# Swapping side chains on a minibinder for the SurA PpiC domain

The target was the PpiC domain of the chaperone SurA from Methylococcus capsulatus.

Target sequence: DREYRLGHILIATPREASPDEVKKARERADRVVKELKAGLDFKDASIRYSDDPQALEGGDLGWRKLSEIPSHIAEVVGGMKDGEVSDPIRSPGGYHIVKMLA

Starting minibinder: MTKEDIKIFRYQWLILVALYEIFKREGKSPKEIREDLAEVLLSRLEKMEPGAREKAKEVFKYLLENEKGLTETQKKILRIGIEILSE

Folding the sequences together gives this model.
Amino acid sequence: DREYRLGHILIATPREASPDEVKKARERADRVVKELKAGLDFKDASIRYSDDPQALEGGDLGWRKLSEIPSHIAEVVGGMKDGEVSDPIRSPGGYHIVKMLA
Amino acid sequence: MTKEDIKIFRYQWLILVALYEIFKREGKSPKEIREDLAEVLLSRLEKMEPGAREKAKEVFKYLLENEKGLTETQKKILRIGIEILSE
């Protein structure tokens, strides 16, 4: 079974976020994706922007099989090329940004 | 000050240390770096429980006085954090 190494950034929404709060989180996520595609290092972006507990470690999830990845992220990962950064992926916890690290 | 508080705010301090290095690589002036660190620290603390600012200040002082093996940069960021939280 193929393994993937992913970088992950979370732009969190509060529990029971209002539509305005979701909209603001999406706007923040879009800006982060724009910066990443313009060349911002993913580890630096994680430290700077991610709400994930692993932000300081650069968001690197290590090697994972698709079955070990939440389904909404796994669906996007299967179509990604090495080095590609995803568009924001909505979940109940917020917006996820992933990068195919190699 | 609990062991959990120390763990939480030590992590916030380490985030600032990492950001300092990033902002230096970006070529920011010392003044810009201080302002950006303040923005990040205060924004993160604002999302926490009431009293987090005072707890963070207590923990930063504790770390400066008691943590062994600190680099000069690590000490500098603790002092900057304490200054920010004292304003």

All structures and binding effects described here were computed, and none was measured.

## Candidate 1

The thing to know about L to I at position 19 with I to V at position 22 is that the pair weakened the predicted interaction. Both swaps were conservative changes in the binder's first helix. Neither the starting design nor this candidate had a reliable docking position, so contacts could not explain the loss. The starting design remained the incumbent.

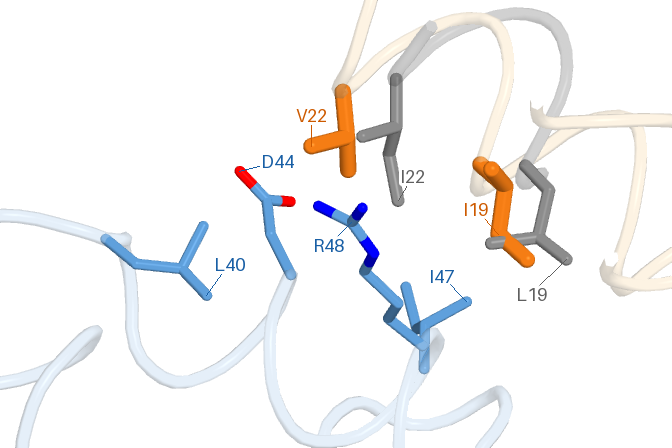
L to I at position 19 and I to V at position 22 near target L40, D44, I47 and R48, with old side chains gray, new ones orange and target residues blue. These views use one predicted model apiece and draw its polar contacts as dashes; a bond that most other predictions lack is treated as absent in the text.

## Candidate 2

With Y to E at position 11 and R to K at position 25, modelled affinity came out behind the incumbent's. The first helix traded an aromatic ring for an acid, and one basic group for another. The binder's placement stayed uncertain, leaving no contact to blame, and both swaps were dropped.

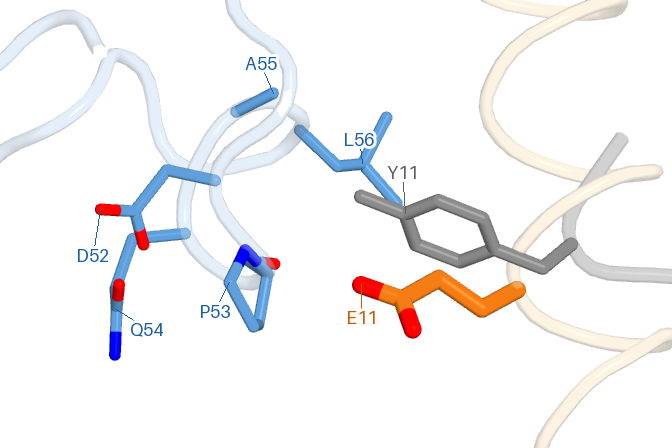
Y to E at position 11, beside target residues D52 through L56.

## Candidate 3

The variant with A to R at position 18 and E to I at position 26 was expected to bind less tightly than the incumbent. The first helix gained a long cation in place of a methyl group and lost an acid. Again there was no trustworthy complex to interpret, and neither swap was kept.

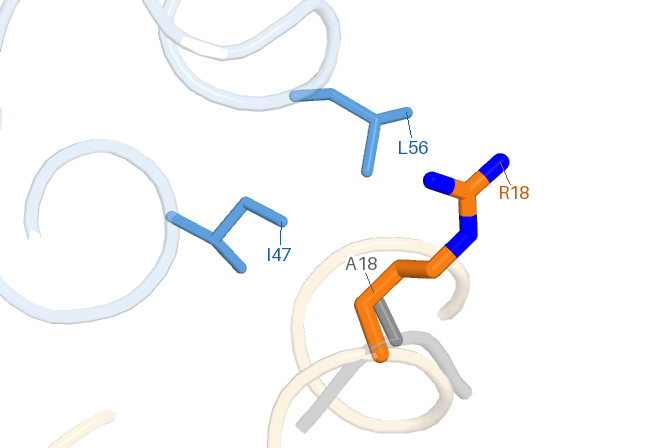
A to R at position 18, with target I47 and L56.

## Candidate 4

For A to Y at position 18 with I to D at position 22, predicted affinity went down. These swaps added bulk and replaced a hydrophobic side chain with a charge, one helical turn apart. With the docking still unresolved, the cause was unclear, and the incumbent stood.

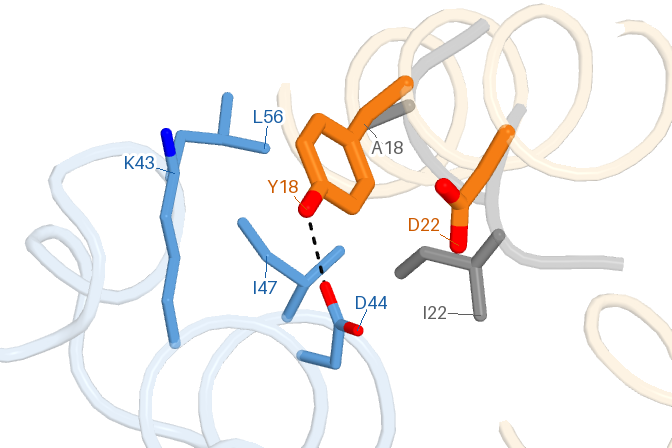
A to Y at position 18 and I to D at position 22, near target K43, D44, I47 and L56.

## Candidate 5

Combining L to A at position 19 with D to E at position 36 gave what looked, in the prediction, like a far better binder. A well-defined complex now appeared. The binder's A19, in the first helix, only grazed target I47, while its E36, in the second, formed a salt bridge with target R48.

Glutamate reaches one methylene farther than aspartate, which may have brought the charge within range, and the smaller alanine may have let the helix settle against the target. The credit could not be divided. This candidate became the incumbent.

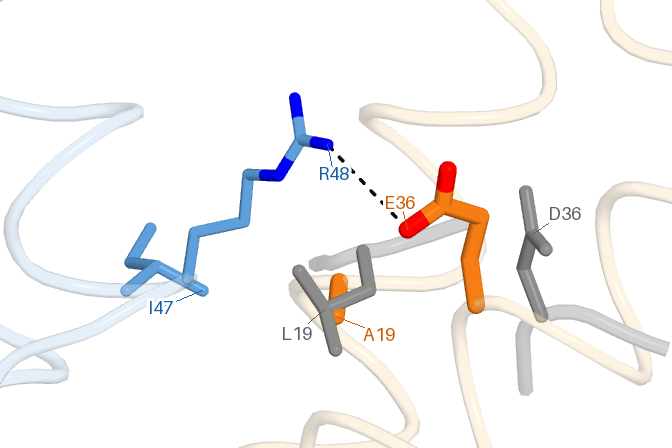
L to A at position 19 and D to E at position 36, with target I47 and R48.

## Candidate 6

Swapping K to E at position 3 and V to I at position 40 greatly weakened the predicted interaction. Binder position 3 had no lasting contact in either form, and position 40, in the second helix, brushed target R48 both before and after. However, the salt bridge between binder E36 and that arginine disappeared. The extra methylene a turn away might have disturbed it, although the charge reversal at position 3 could not be excluded. Both swaps were discarded.

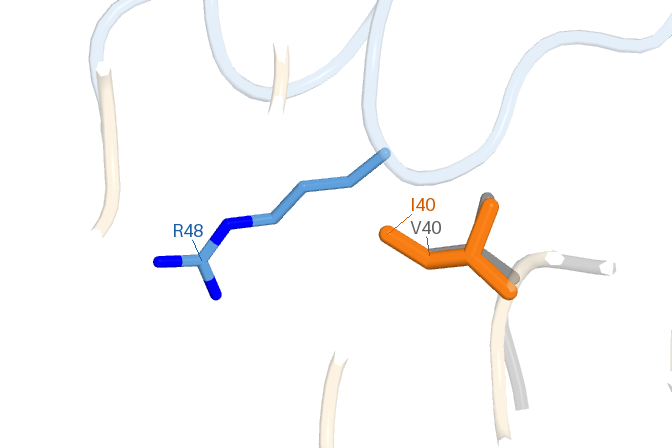
V to I at position 40, next to target R48.

## Candidate 7

The modelled affinity of the variant with I to K at position 8 and S to V at position 43 came out ahead of the incumbent's. The swapped residues explained little: position 8, in the first helix, had no persistent contact either way, and valine at 43 skimmed target R28 as serine had.

The gains were elsewhere in the second helix, where binder R44 acquired a hydrogen bond to the backbone of target S46, and binder K47 one to the backbone of target A12. That suggested a subtle reseating of the helix, attributable to neither swap alone. This became the new incumbent.

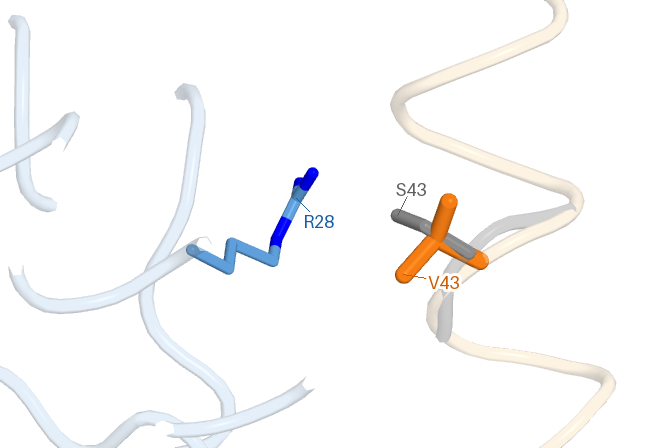
S to V at position 43, beside target R28.

## Candidate 8

The variant with I to F at position 15 and F to R at position 23 was expected to bind far less tightly. In the incumbent's first helix, I15 lay against L56 in a target loop, and F23 rested on target R48. After the swaps, the binder could no longer be placed reliably.

A phenyl ring may have been too bulky for the spot beside the leucine, and an arginine would have faced a like charge where an aromatic side chain had packed. Either could have been responsible, and neither was kept.

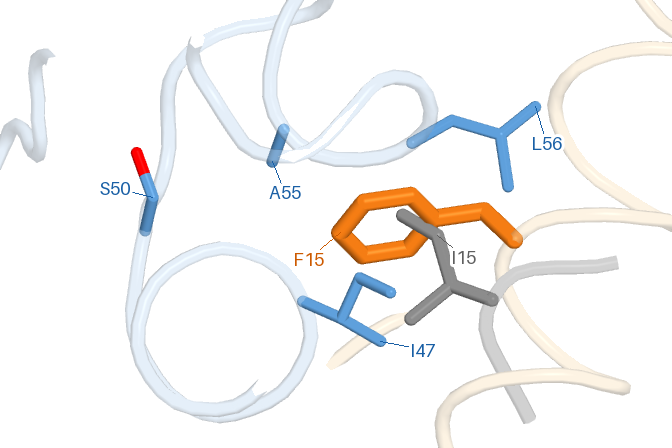
I to F at position 15, among target I47, S50, A55 and L56.

## Candidate 9

With V to E at position 43 and K to L at position 47, predicted affinity fell sharply. The binder's new E43 did form a salt bridge with target R28. But its K47, despite lying near that same positive charge, had been well accommodated: it packed against target A12 and D51, hydrogen-bonded to the A12 backbone and paired with the D51 carboxylate.

Leucine, lacking an amino group, only lay against target P14. Binder R44 also lost its bond to the backbone of target S46. The new ion pair apparently did not make up for these losses, and the incumbent stayed.

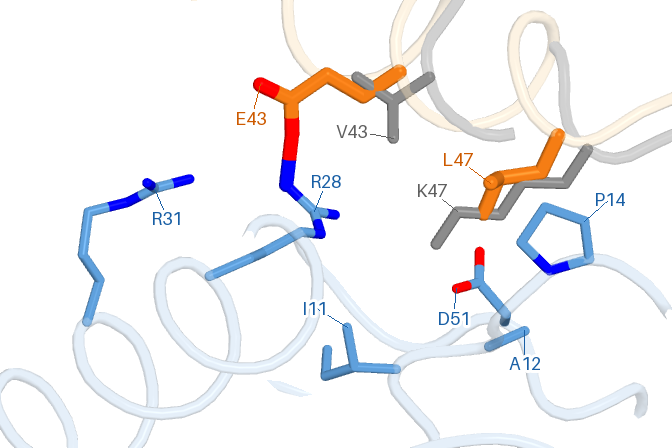
V to E at position 43 and K to L at position 47, with target A12, P14, R28, R31 and D51.

## Candidate 10

The model made R to L at position 25 with V to P at position 43 look like a much worse binder, and gave it no dependable placement. Binder R25 had formed a salt bridge with target D44, which leucine cannot do. V43 had made only glancing contact with target R28, but proline lacks a backbone amide hydrogen and could have distorted the second helix just before the binder's R44 and K47. Both swaps were set aside.

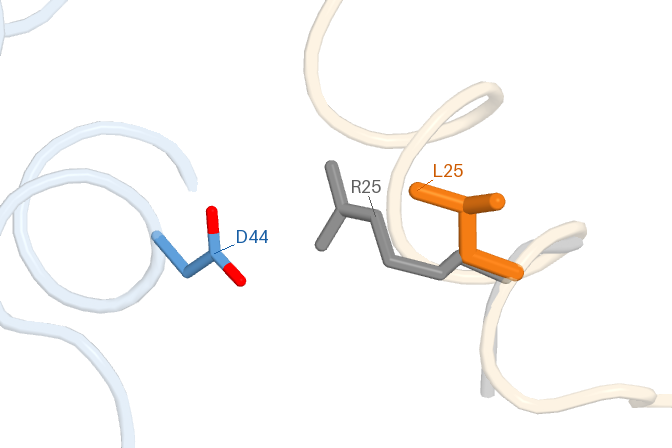
R to L at position 25 near target D44, with the variant superimposed on the earlier design's pose.

## Candidate 11

Changing E to L at position 39 and K to A at position 47 severely weakened the predicted interaction. Binder E39 had formed salt bridges with R28 and R31 on a target helix, whereas leucine found no stable partner. Alanine at 47 kept only a faint touch on target A12, without the lysine's backbone bond or its pairing with target D51. This part of the target seemed to need complementary charges, though the two losses could not be weighed separately. The incumbent was retained.

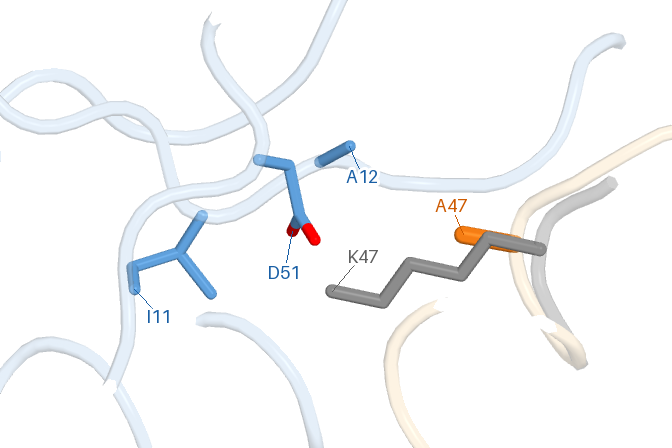
K to A at position 47, with target I11, A12 and D51.

## Candidate 12

For E to D at position 26 with R to A at position 44, computed affinity came out far behind the incumbent's, and the docking became uncertain. Binder E26 had paired with target R48, and aspartate may have been too short to do so.

Binder R44 had hydrogen-bonded to the backbone of target S46, I47, R48 and S50, where a helix runs into a loop. A guanidinium group suits the carbonyl oxygens exposed at such a helix end, and alanine offers them nothing. That was a plausible but unisolated cause, and neither swap went forward.

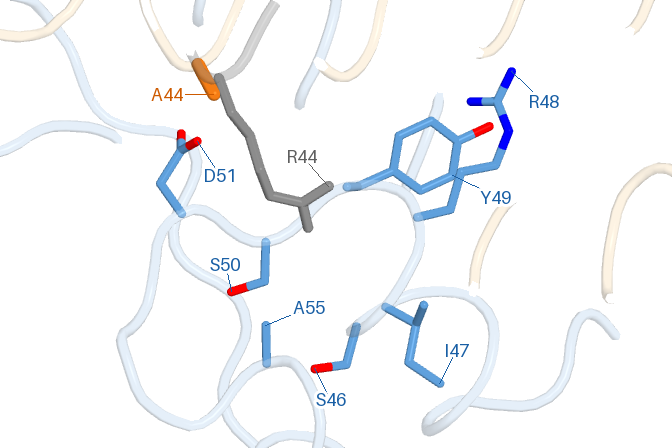
R to A at position 44, with target residues S46 through D51 and A55.

## Candidate 13

The variant with Y to I at position 11 and L to V at position 14 was predicted to bind much less tightly. Binder Y11 had gripped a target loop, packing against L56 and hydrogen-bonding to E57 and to the backbone of P53 and L56. Isoleucine, with no ring or hydroxyl, held no regular contact.

Valine at 14 packed against target L56 more fully than leucine had, apparently without compensating. Elsewhere, binder R44 lost its bond to the backbone of target S46, and binder K28 came close to the like charge of target R48. The swaps were dropped.

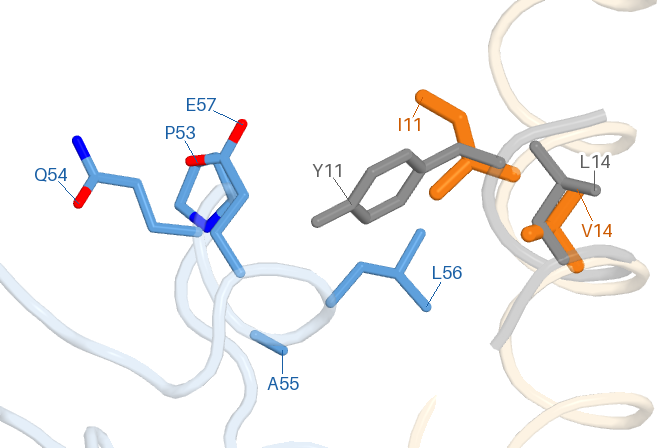
Y to I at position 11 and L to V at position 14, against target residues P53 through E57.

## Candidate 14

When Y to I at position 11 came with V to Q at position 43, predicted affinity dropped steeply. The binder's I11 merely brushed target P53, and its Q43 only skimmed target R28 and D51. Binder R44 lost its bond to the backbone of target R48, and binder K28 again approached that arginine's charge.

Two large losses with different accompanying swaps pointed to the missing tyrosine, although it was never replaced alone. The incumbent stayed.

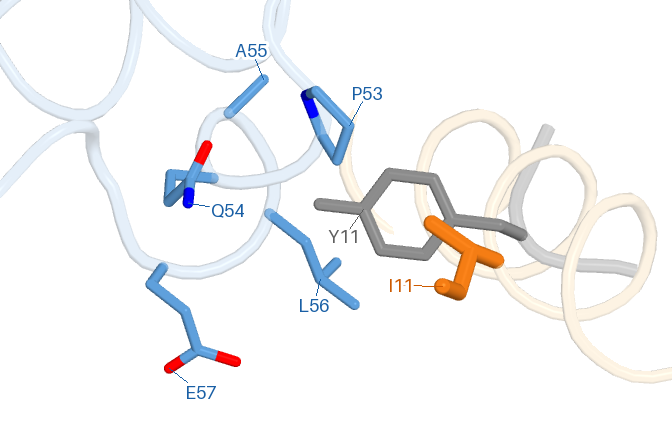
Y to I at position 11, facing target residues P53 through E57.

## Candidate 15

With I to V at position 22 and F to I at position 23, the candidate looked like a far worse binder in the model. Binder I22 had packed against target D44 and I47, while valine lay against D44 and R48 instead. Isoleucine at 23 kept just a trace of the phenylalanine's contact with target R48.

Binder I15 also lost its packing against target L56, and binder K28 drew near the positive charge of target R48. The smaller side chains probably let the first helix shift. Neither swap was kept.

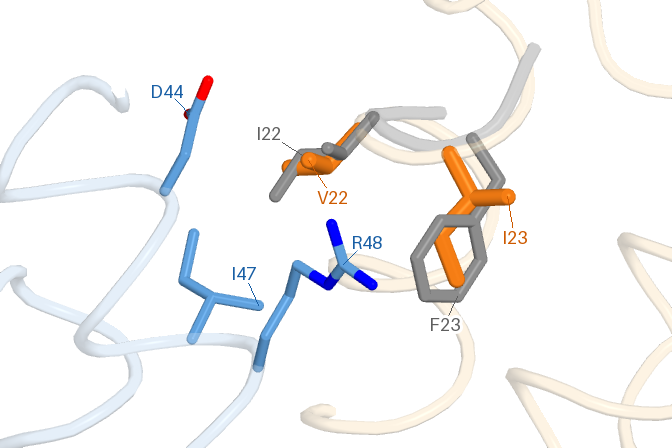
I to V at position 22 and F to I at position 23, with target D44, I47 and R48.

## Candidate 16

Swapping R to K at position 34 and K to E at position 61 left the predicted interaction about the same. These positions, in the binder's second and third helices, made no sustained contact with the target before or after, which probably explained why even a charge reversal was tolerated. The incumbent was not replaced.

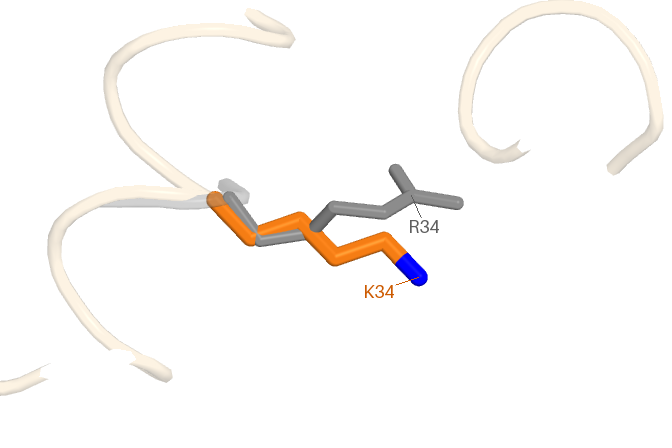
R to K at position 34, with no target residue near enough to be drawn.

## The final design and what the target wants

The best design overall was candidate 7, carrying I to K at position 8, L to A at position 19, D to E at position 36 and S to V at position 43. It had a confidently modelled interface and was predicted to bind far better than the start.

Final sequence: MTKEDIKKFRYQWLILVAAYEIFKREGKSPKEIREELAEVLLVRLEKMEPGAREKAKEVFKYLLENEKGLTETQKKILRIGIEILSE

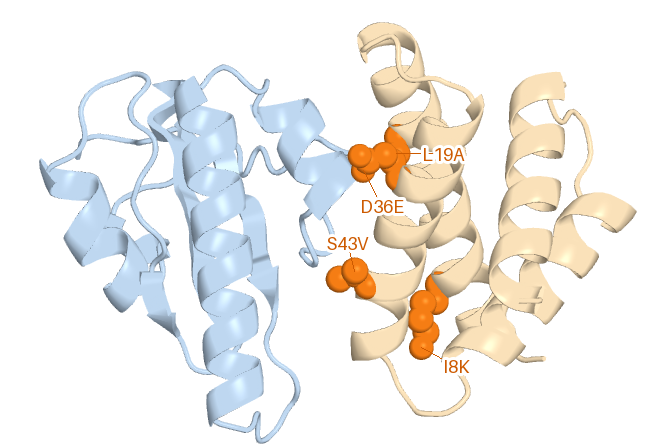
The whole final complex, with the target pale blue, the binder pale orange and the side chains that differ from the start as orange spheres.

Since swaps always came in pairs, the preferences at single positions were inferences. On the binder's first helix, the predictions favored a hydrogen-bonding aromatic, Y11, at the target's P53 to E57 loop, with the aliphatic I15 against target L56. They favored small residues at 18 and 19 beside target I47, followed by the fuller hydrophobic side chains I22, against target D44 and I47, and F23, against target R48.

Around that packing, the predictions favored long, complementary charges: binder R25 for target D44, binder E26 and E36 for target R48, and binder E39 for target R28 and R31. Binder R44 supplied hydrogen bonds to the target backbone between S46 and S50, and binder K47 linked target A12 and D51.

The predictions argued against stripping these polar groups, shrinking binder positions 22 and 23, enlarging 15, 18 or 40, bringing positive charge near target R48, or putting proline in the second helix. An added salt bridge was not favored when it came at the expense of established contacts.